The target was a PemK/MazF family toxin of a type II toxin-antitoxin system from Planctomycetia: MKLQRGDVVFLRFPFSDGTGSKVRPAVVVQSDRDNQRLESTIVVSITGNTRLVGKEPGHILVDVNTPEGKAAGLRFTSAVNTHGLFTLHTKLIEEHVGQLSPRLMAAVDATSKSGFVSEKTGK

The starting binder was a nanobody, numbered here sequentially along its chain: QVQLQESGGGLVQAGDSLRLSCTTSGSISNFNNMGWFRQAPGEEREFGASISYAGYTSYADSVKGRFTISRDNAKNTVYLQMNSLKAEDTAVYYCAAEDENSDGGEYGMDYWGQGTQVTVSS

The predicted pose of the binder on its target:
Amino acid sequence: MKLQRGDVVFLRFPFSDGTGSKVRPAVVVQSDRDNQRLESTIVVSITGNTRLVGKEPGHILVDVNTPEGKAAGLRFTSAVNTHGLFTLHTKLIEEHVGQLSPRLMAAVDATSKSGFVSEKTGK
Amino acid sequence: QVQLQESGGGLVQAGDSLRLSCTTSGSISNFNNMGWFRQAPGEEREFGASISYAGYTSYADSVKGRFTISRDNAKNTVYLQMNSLKAEDTAVYYCAAEDENSDGGEYGMDYWGQGTQVTVSS
């Protein structure tokens, strides 16, 4: 399976309590060069929890009612959580469903490369 | 343990309106997304509408402009207002919710109601 940076995929994650696994969305953030040569990839999680959008810079809205959000292939308006970063074997990828736009990937890149201080209250 | 209870289904004529309700046993603020799915006989369950904690809504193309999802936090209830009903809308309608602490639910939905039948006759 050929992966590209910005692909939206569904991955099999183990449950945090170890009792099984679930399929959850994520976006590929590993370079295309590394995706071509490695058996692993790097993803950031996508969550239905939109509570922190607009409050935390690492939570980026994917609005499925827009053409950009429809291209991502998600069923629900969701958030990319750039703090939920994982290195995973590509065999765990169950499905490719879409891709983030260049604009959304730029937002992901800005928060992933950040040497910036968090904008949380009290900083 | 979360319980979801749908109500408001029934038999109606094409062109009619119907309002479904889904009441939760816990606080509605404990869910990231809630929504309505539907399943016609012999078909896969399909997405209808959703509403996030922050109020972002989404709709399947087949219902957009005719259906409206809303919620009432004080009553722990999500509604689906269905207008201009068509025979194609005949299905069992399921309420579903994504837990706020979900770390891997199936496409985001952790809890499901038992379903309510909506039948639209010509």
């Amino acid at each position: 399976m050929k992966l590209q940076r910005g692909d939206v995929v569904f991955l099999r994650f183990p449950f945090s309590d170890g009792t099984g696994s679930k399929v959850r969305p994520a976006v590929v953030v590993q370079s295309d060069r590394d995706n071509q040569r490695l058996e692993s990839t790097i993803v950031v999680s996508i969550t239905g929890n939109t509570r922190l959008v607009g409050k935390e810079p690492g939570h980026i809205l994917v609005d499925v009612n827009t053409p950009e959000g429809k291209a991502a292939g998600l069923r629900f308006t969701s958030a990319v959580n750039t703090h939920g970063l994982f290195t995973l074997h590509t065999k765990l990828i169950e499905e490719h469903v879409g891709q983030l736009s260049p604009r959304l990937m730029a937002a992901v890149d800005a928060t992933s490369k950040s040497g910036f201080v968090s904008e949380k209250t009290g900083k | 343990q979360v319980q979801l209870q749908e109500s408001g289904g029934g038999l109606v004529q094409a062109g009619d309106s119907l309002r479904l309700s889904c009441t939760t046993s816990g606080s509605i603020s404990n869910f990231n997304n809630m929504g309505w799915f539907r399943q016609a006989p012999g078909e896969e369950r399909e997405f209808g509408a959703s509403i996030s904690y922050a109020g972002y809504t989404s709709y399947a193309d087949s219902v957009k402009g005719r259906f409206t999802i809303s919620r009432d936090n004080a009553k722990n209830t999500v509604y689906l207002q269905m207008n201009s009903l068509k025979a194609e809308d005949t299905a069992v309608y399921y309420c579903a919710a994504e837990d706020e602490n979900s770390d891997g639910g199936e496409y985001g939905m952790d809890y499901w109601g038992q379903g309510t039948q909506v039948t639209v006759s010509s």

The site lay across several target strands and the loops bearing Gly48 to Arg51 and Leu74 to Thr77. The starting nanobody had no reliable placement on the target. All structures and effects described here were computed, and none was measured.

## Variant 1: Y53E and G105L

The first variant paired Y53E in CDR2 with G105L in CDR3. Without a settled pose, neither old residue had assignable contacts. The binder bearing both was predicted to engage the target more tightly, and became the parent. Glu53 lay against target Arg51 and formed a salt bridge with it, while Leu105 found no steady partner. The charge pair may have anchored the pose, but the edits were not tested apart.

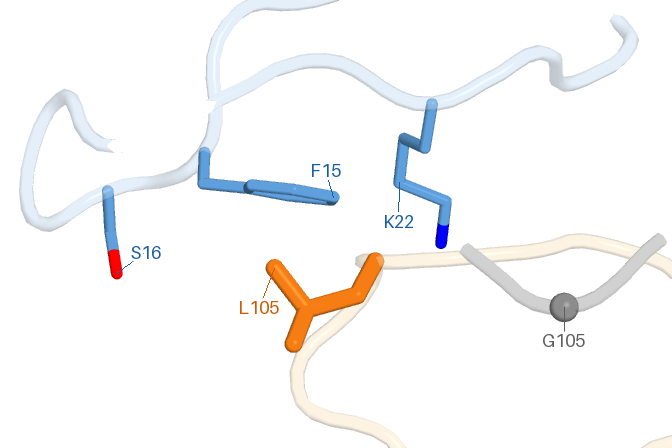
G105L near target Phe15, Ser16 and Lys22, with the old binder overlaid on the new pose, the old residue gray, the new orange and the target's blue. The close-ups each come from a single predicted structure, whose polar contacts are dashed; the text goes by what most predictions agree on, which may be fewer bonds.

## Variant 2: S50N

In CDR2, Ser50 rested against target Phe76. S50N seemed to enhance predicted affinity and was carried forward. Asn50 touched the same ring, while binder Glu106 lost contact with target Lys22. The somewhat larger amide may have fitted the ring better, though the contacts alone did not explain the gain.

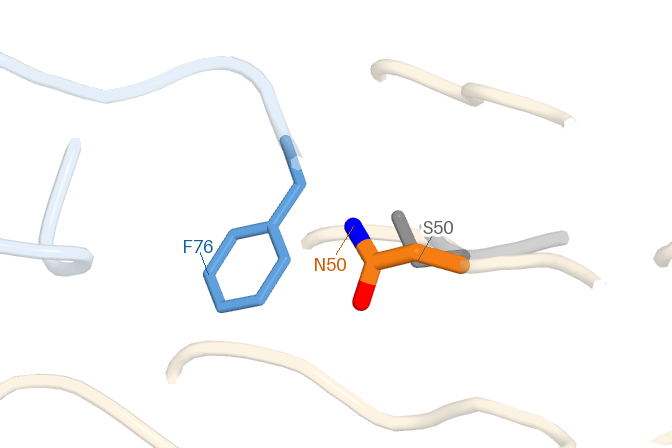
S50N beside target Phe76.

## Variant 3: N101D

N101D altered a CDR3 residue that only grazed target Asn49. The modelled grip stayed about as it was, and the parent was retained. Asp101 made no steady contact, and binder Glu100 lost its salt bridge to target Arg51. Both positions were probably peripheral in this pose.

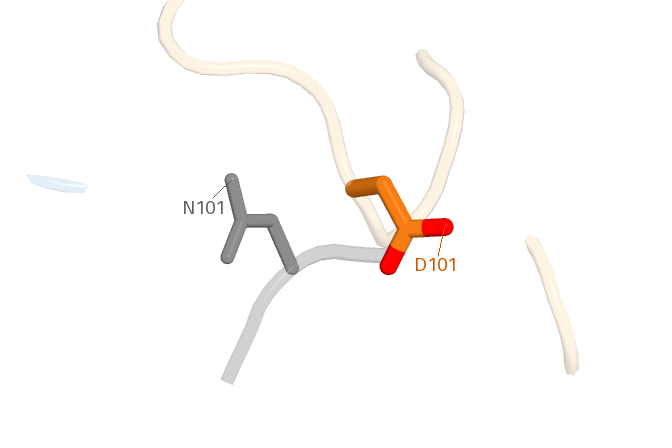
N101D, with no target residue near enough to draw.

## Variant 4: E106Y

Glu106 in CDR3 brushed target Arg24, Ile46, Thr47 and Gly48. For E106Y, the prediction was reduced binding. Tyr106 had no stable partner, so the edit apparently gave up an acid near an arginine without finding a seat for the ring.

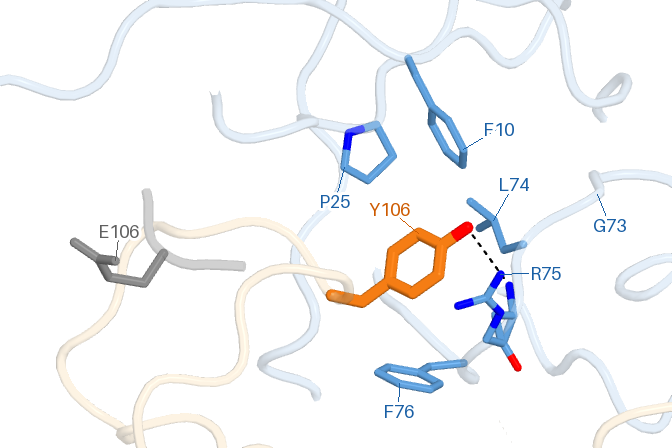
E106Y near target Phe10, Pro25, Arg75 and Phe76, with the old binder overlaid on the new pose.

## Variant 5: E98L

Glu98, also in CDR3, lightly touched target Gly48, Asn49 and Phe76. With E98L, the binder was expected to hold less tightly than the parent. Leu98 made no lasting contact, and binder Asn32 left target Gly48, although binder Tyr107 reached target Arg75. The glutamate may have helped arrange the neighbouring loops.

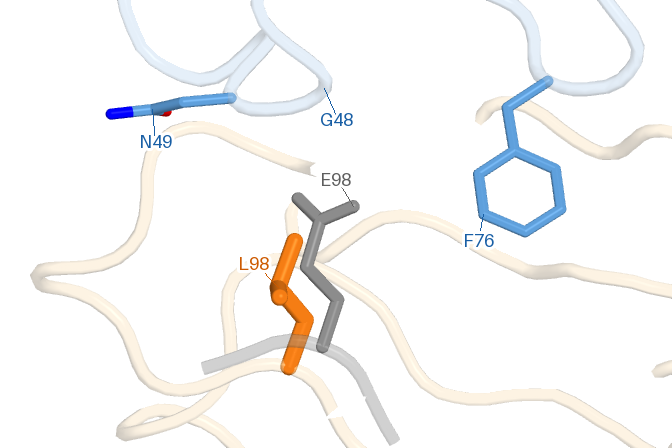
E98L near target Gly48, Asn49 and Phe76.

## Variant 6: F31S

Phe31 in CDR1 hydrogen-bonded to target Arg51 through its backbone. F31S appeared to diminish computed affinity sharply. No dependable pose remained. Serine has the same backbone groups, so the ring probably mattered indirectly, perhaps by holding CDR1 in shape.

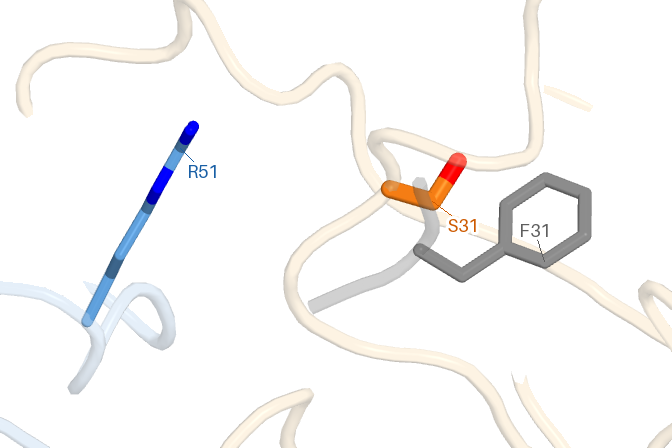
F31S beside target Arg51.

## Variant 7: S58R

S58R replaced a CDR2 serine that hydrogen-bonded to the backbone of target Arg75. The predicted grip loosened. Arg58 kept that bond and reached target Val64, but the pose shifted: binder Tyr107 met target Arg75, and binder Asn33 lost its bond to the target's Gly48 backbone. A long, positive side chain may have been awkward so near a target arginine.

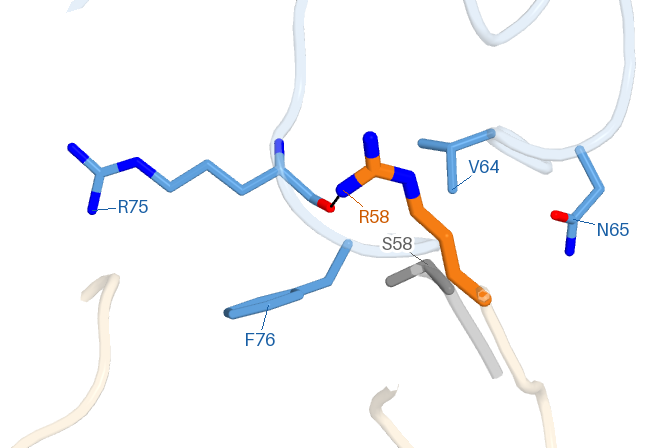
S58R among target Val64, Asn65, Arg75 and Phe76.

## Variant 8: N32D

Asn32 in CDR1 sat against target Gly48 and Asn49 and hydrogen-bonded to Arg51. The prediction for N32D was a large loss of binding. Asp32 lost the Gly48 contact, though it formed a salt bridge with Arg51 and binder Tyr107 gained a bond to the target's Phe76 backbone. The neutral amide, which can donate hydrogen bonds as well as accept them, probably suited this close approach better than a charge.

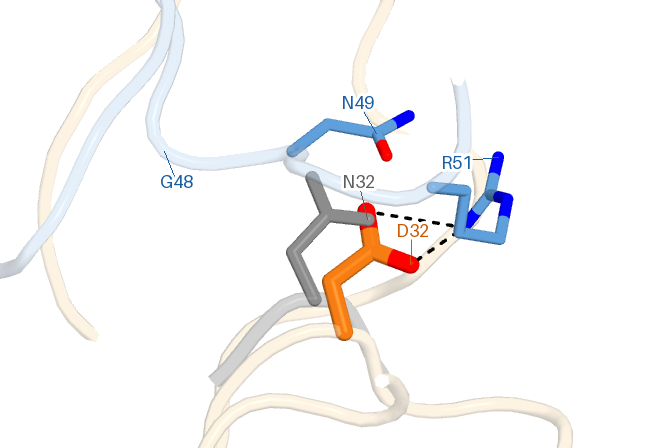
N32D beside target Gly48, Asn49 and Arg51.

## Variant 9: N33Y and Y56L

N33Y changed a CDR1 residue that bonded to the target's Gly48 backbone and touched Phe76. Y56L removed a CDR2 ring lying on target Thr50, Leu61 and Thr77. This binder was predicted to engage far less tightly than the parent. It could no longer be placed with confidence. Crowding at 33, lost packing at 56, or both could have been responsible.

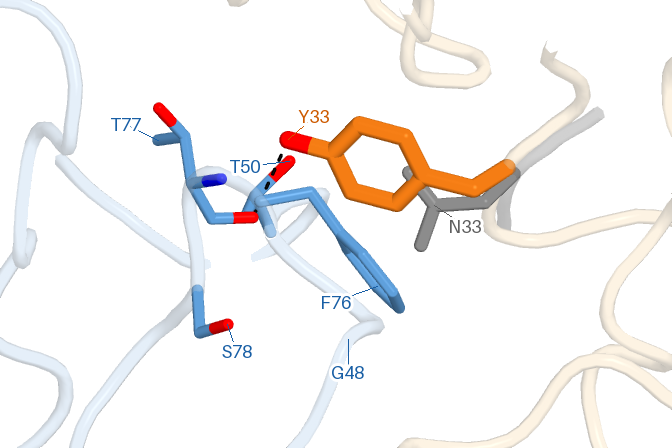
N33Y near target Gly48, Thr50, Phe76 and Thr77.

## Variant 10: Y107L

Tyr107 in CDR3 leaned on target Phe10 and Pro25. Y107L seemed to raise modelled affinity, making this variant the parent. Leu107 settled against Phe10 and Val23, and the pose shifted. Binder Asp103 now pressed against target Thr47 and hydrogen-bonded to it and to the Gly48 backbone. In exchange, binder Phe31 and Asn33 lost their bonds to target Arg51 and Gly48, and binder Tyr56 left target Thr50. The smaller hydrophobe probably let CDR3 seat more closely.

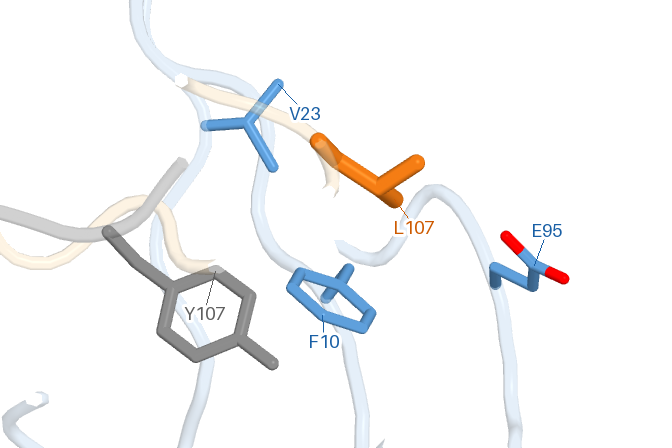
Y107L near target Phe10, Val23 and Glu95, with the old binder overlaid on the new pose.

## Variant 11: N50S and E106D

N50S restored serine beside target Phe76, and E106D shortened a glutamate that now lay on target Arg75 and Phe76 and bonded to the Arg75 backbone. The computed grip loosened greatly. Ser50 still touched Phe76, but Asp106 traded the old contacts for a salt bridge to Arg75, and binder Asp103 let go of target Thr47 and Gly48. A shorter acid may have pulled CDR3 out of place, although undoing the earlier gain at 50 could also have contributed.

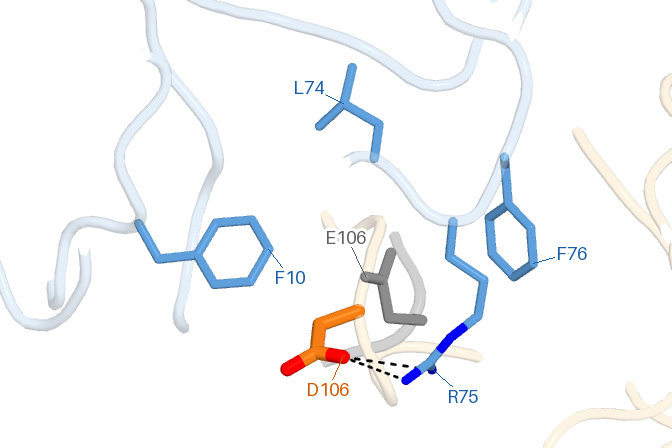
E106D near target Phe10, Leu74, Arg75 and Phe76.

## Variant 12: N50Q and T57N

N50Q lengthened the amide against target Phe76, while T57N changed a CDR2 residue whose backbone bonded to target Asn65. Predicted binding fell steeply. Both contacts survived, but binder Asp103 lost its bond to target Gly48 and its packing on Thr47, and binder Leu105 left Phe76. The disturbance seemed to spread to CDR3, though neither edit could be singled out.

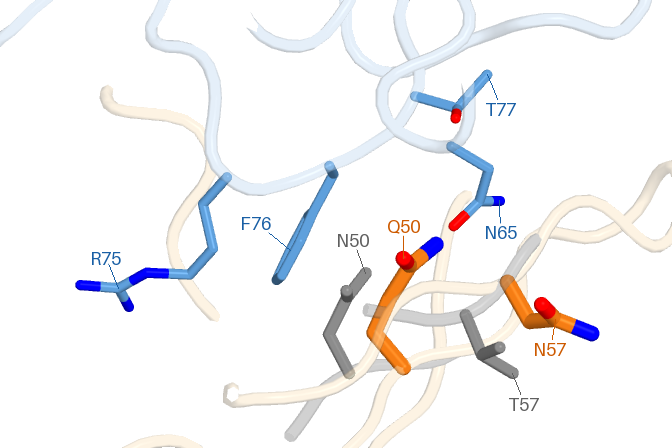
N50Q and T57N near target Asn65, Arg75, Phe76 and Thr77.

## Variant 13: E106Y

E106Y was tried again, now with Glu106 seated on target Arg75 and Phe76. The variant was modelled as engaging less tightly than the parent. Tyr106 touched target Lys22 instead, and binder Asp103 lost Thr47 and Gly48 on the target. In both parents, then, tyrosine seemed a poor substitute for the flexible acid.

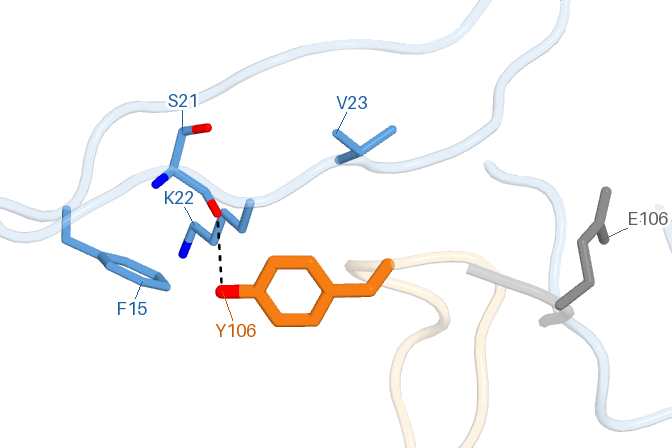
E106Y near target Phe15, Ser21, Lys22 and Val23, with the old binder overlaid on the new pose.

## Variant 14: N33M

In this parent, Asn33 rested only on target Phe76. N33M appeared to cut predicted affinity severely. Met33 touched both Gly48 and Phe76, and binder Phe37, Ser52 and Tyr56 gained contacts. However, binder Ser58 lost its bond to target Arg75, and binder Asp103 lost its hold on target Thr47. The longer side chain may have wedged the surfaces into a poorer fit.

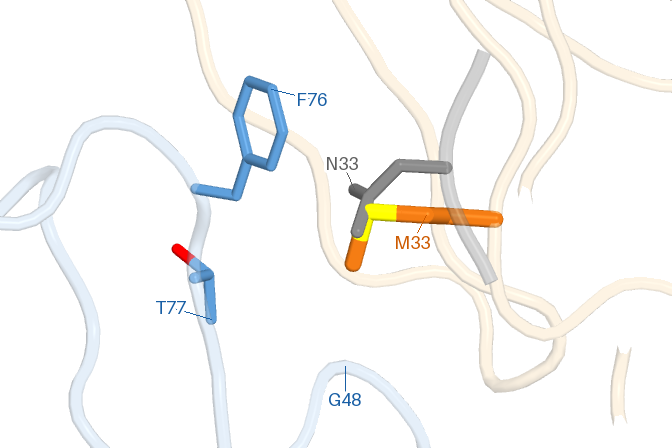
N33M among target Gly48, Phe76 and Thr77.

## Variant 15: N33H

N33H put a polar ring in place of the same asparagine against target Phe76. The expected grip weakened. His33 packed against Gly48 and Phe76 and bonded to the backbones of Gly48 and Thr77, but binder Asp103 lost its Gly48 bond and binder Leu105 left target Leu74 and Ser78. Hydrogen bonding may explain why histidine cost less than methionine, yet every larger residue tried here was part of a weaker prediction.

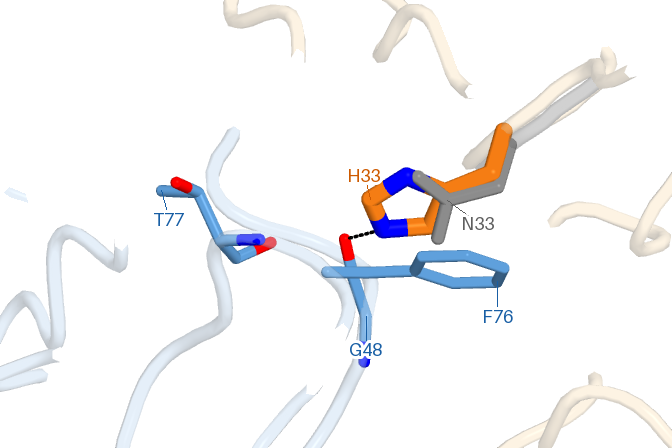
N33H among target Gly48, Phe76 and Thr77.

## Variant 16: D103T

Asp103 in CDR3 formed a salt bridge with target Arg24, besides its bonds to Thr47 and the Gly48 backbone. For D103T, the prediction was much weaker binding. Thr103 merely lay against Arg24, while binder Leu105 left target Phe76 and Ser78 and binder Glu106 lost its bond to target Arg75. The carboxylate had probably pinned the whole loop, which a neutral, branched residue could not do.

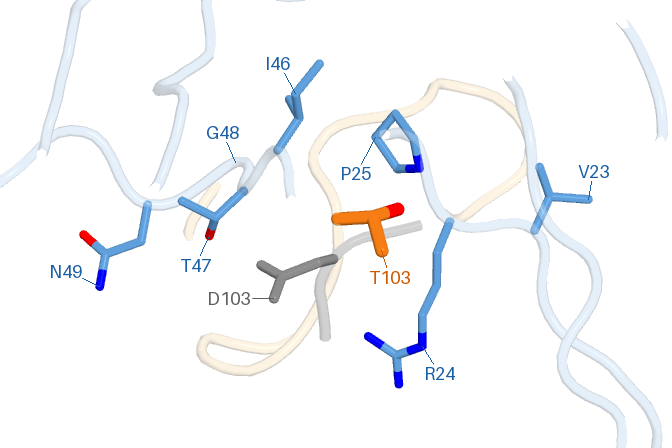
D103T near target Arg24, Ile46, Thr47 and Gly48.

## Variant 17: N50S and E53Y

N50S and E53Y restored two starting residues, replacing the asparagine on target Phe76 and the glutamate paired with target Arg51. The binder was predicted to hold far less tightly than the parent. Like the starting design, it lacked a settled pose. Leu105 and Leu107 were apparently not enough without this CDR2 pair.

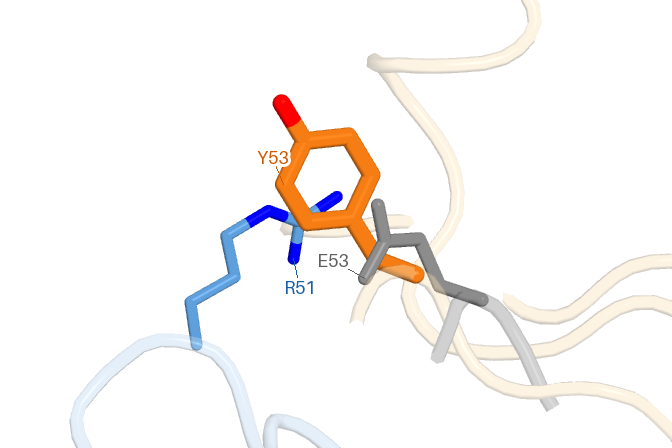
E53Y beside target Arg51.

## Variant 18: E53W and D103N

E53W and D103N removed the acids paired with target Arg51 and Arg24, respectively. Together they seemed to diminish modelled affinity. Trp53 lay against Arg51 and Asn103 hydrogen-bonded to Arg24, but both salt bridges were gone, as were the bonds from 103 to Thr47 and Gly48. Binder Leu105 moved from target Leu74, Phe76 and Ser78 to Val23 and Arg24. The neutral contacts probably replaced the charge pairs only in part, and each edit's share was unresolved.

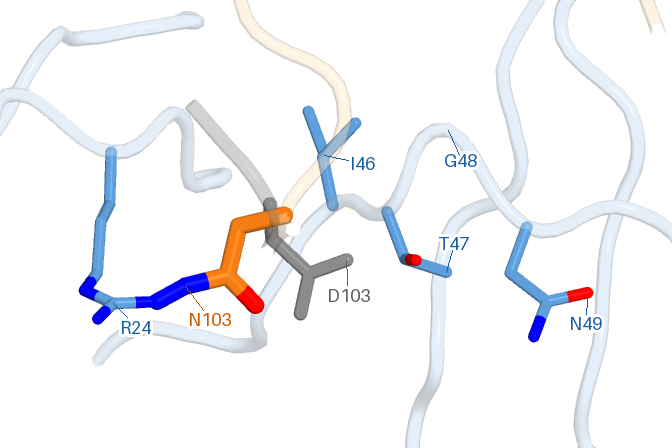
D103N near target Arg24, Thr47, Gly48 and Asn49.

## What the target wanted

The best design was variant 10, carrying S50N, Y53E, G105L and Y107L: QVQLQESGGGLVQAGDSLRLSCTTSGSISNFNNMGWFRQAPGEEREFGANISEAGYTSYADSVKGRFTISRDNAKNTVYLQMNSLKAEDTAVYYCAAEDENSDGLELGMDYWGQGTQVTVSS

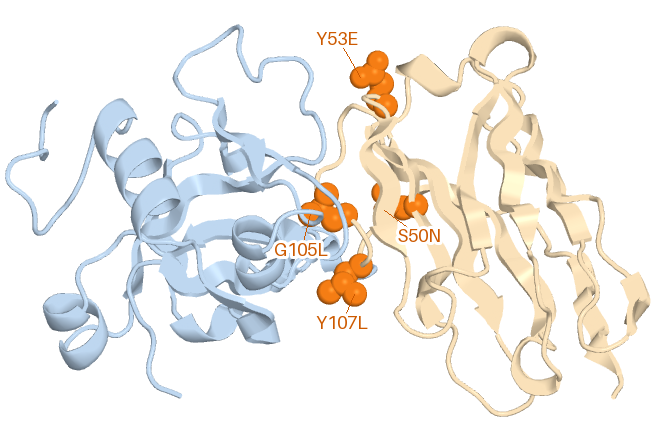
The final complex, with the target pale blue, the binder pale orange and the side chains changed from the start as orange spheres.

Its predicted binding was far better than that of the start, although the modelled interface was only moderately confident.

The predictions favored a binder that surrounded target Phe76, here with Asn33, Phe47, Asn50, Leu105, Glu106 and Met109. Asparagine was preferred at 33 and 50. Leucine at 107 suited target Phe10 and Val23, while Leu105 also covered target Pro25, Leu74 and Ser78, and Tyr56 covered target Leu61 and Thr77.

Around that core, they favored acids facing two target arginines: Asp103 at Arg24, where it also bonded to Thr47 and Gly48, and probably Glu53 at Arg51. They also favored neutral Asn32 beside Arg51, a small Ser58 and a full-length Glu106 at the Arg75 backbone, and keeping Phe31 and Glu98 despite their sparse contacts.

The changes to avoid, by these predictions, were extra bulk at 33, arginine at 58, tyrosine at 106, an acid at 32 and loss of the acid at 103. New contacts, even salt bridges, repeatedly failed to compensate when the existing ones were disturbed.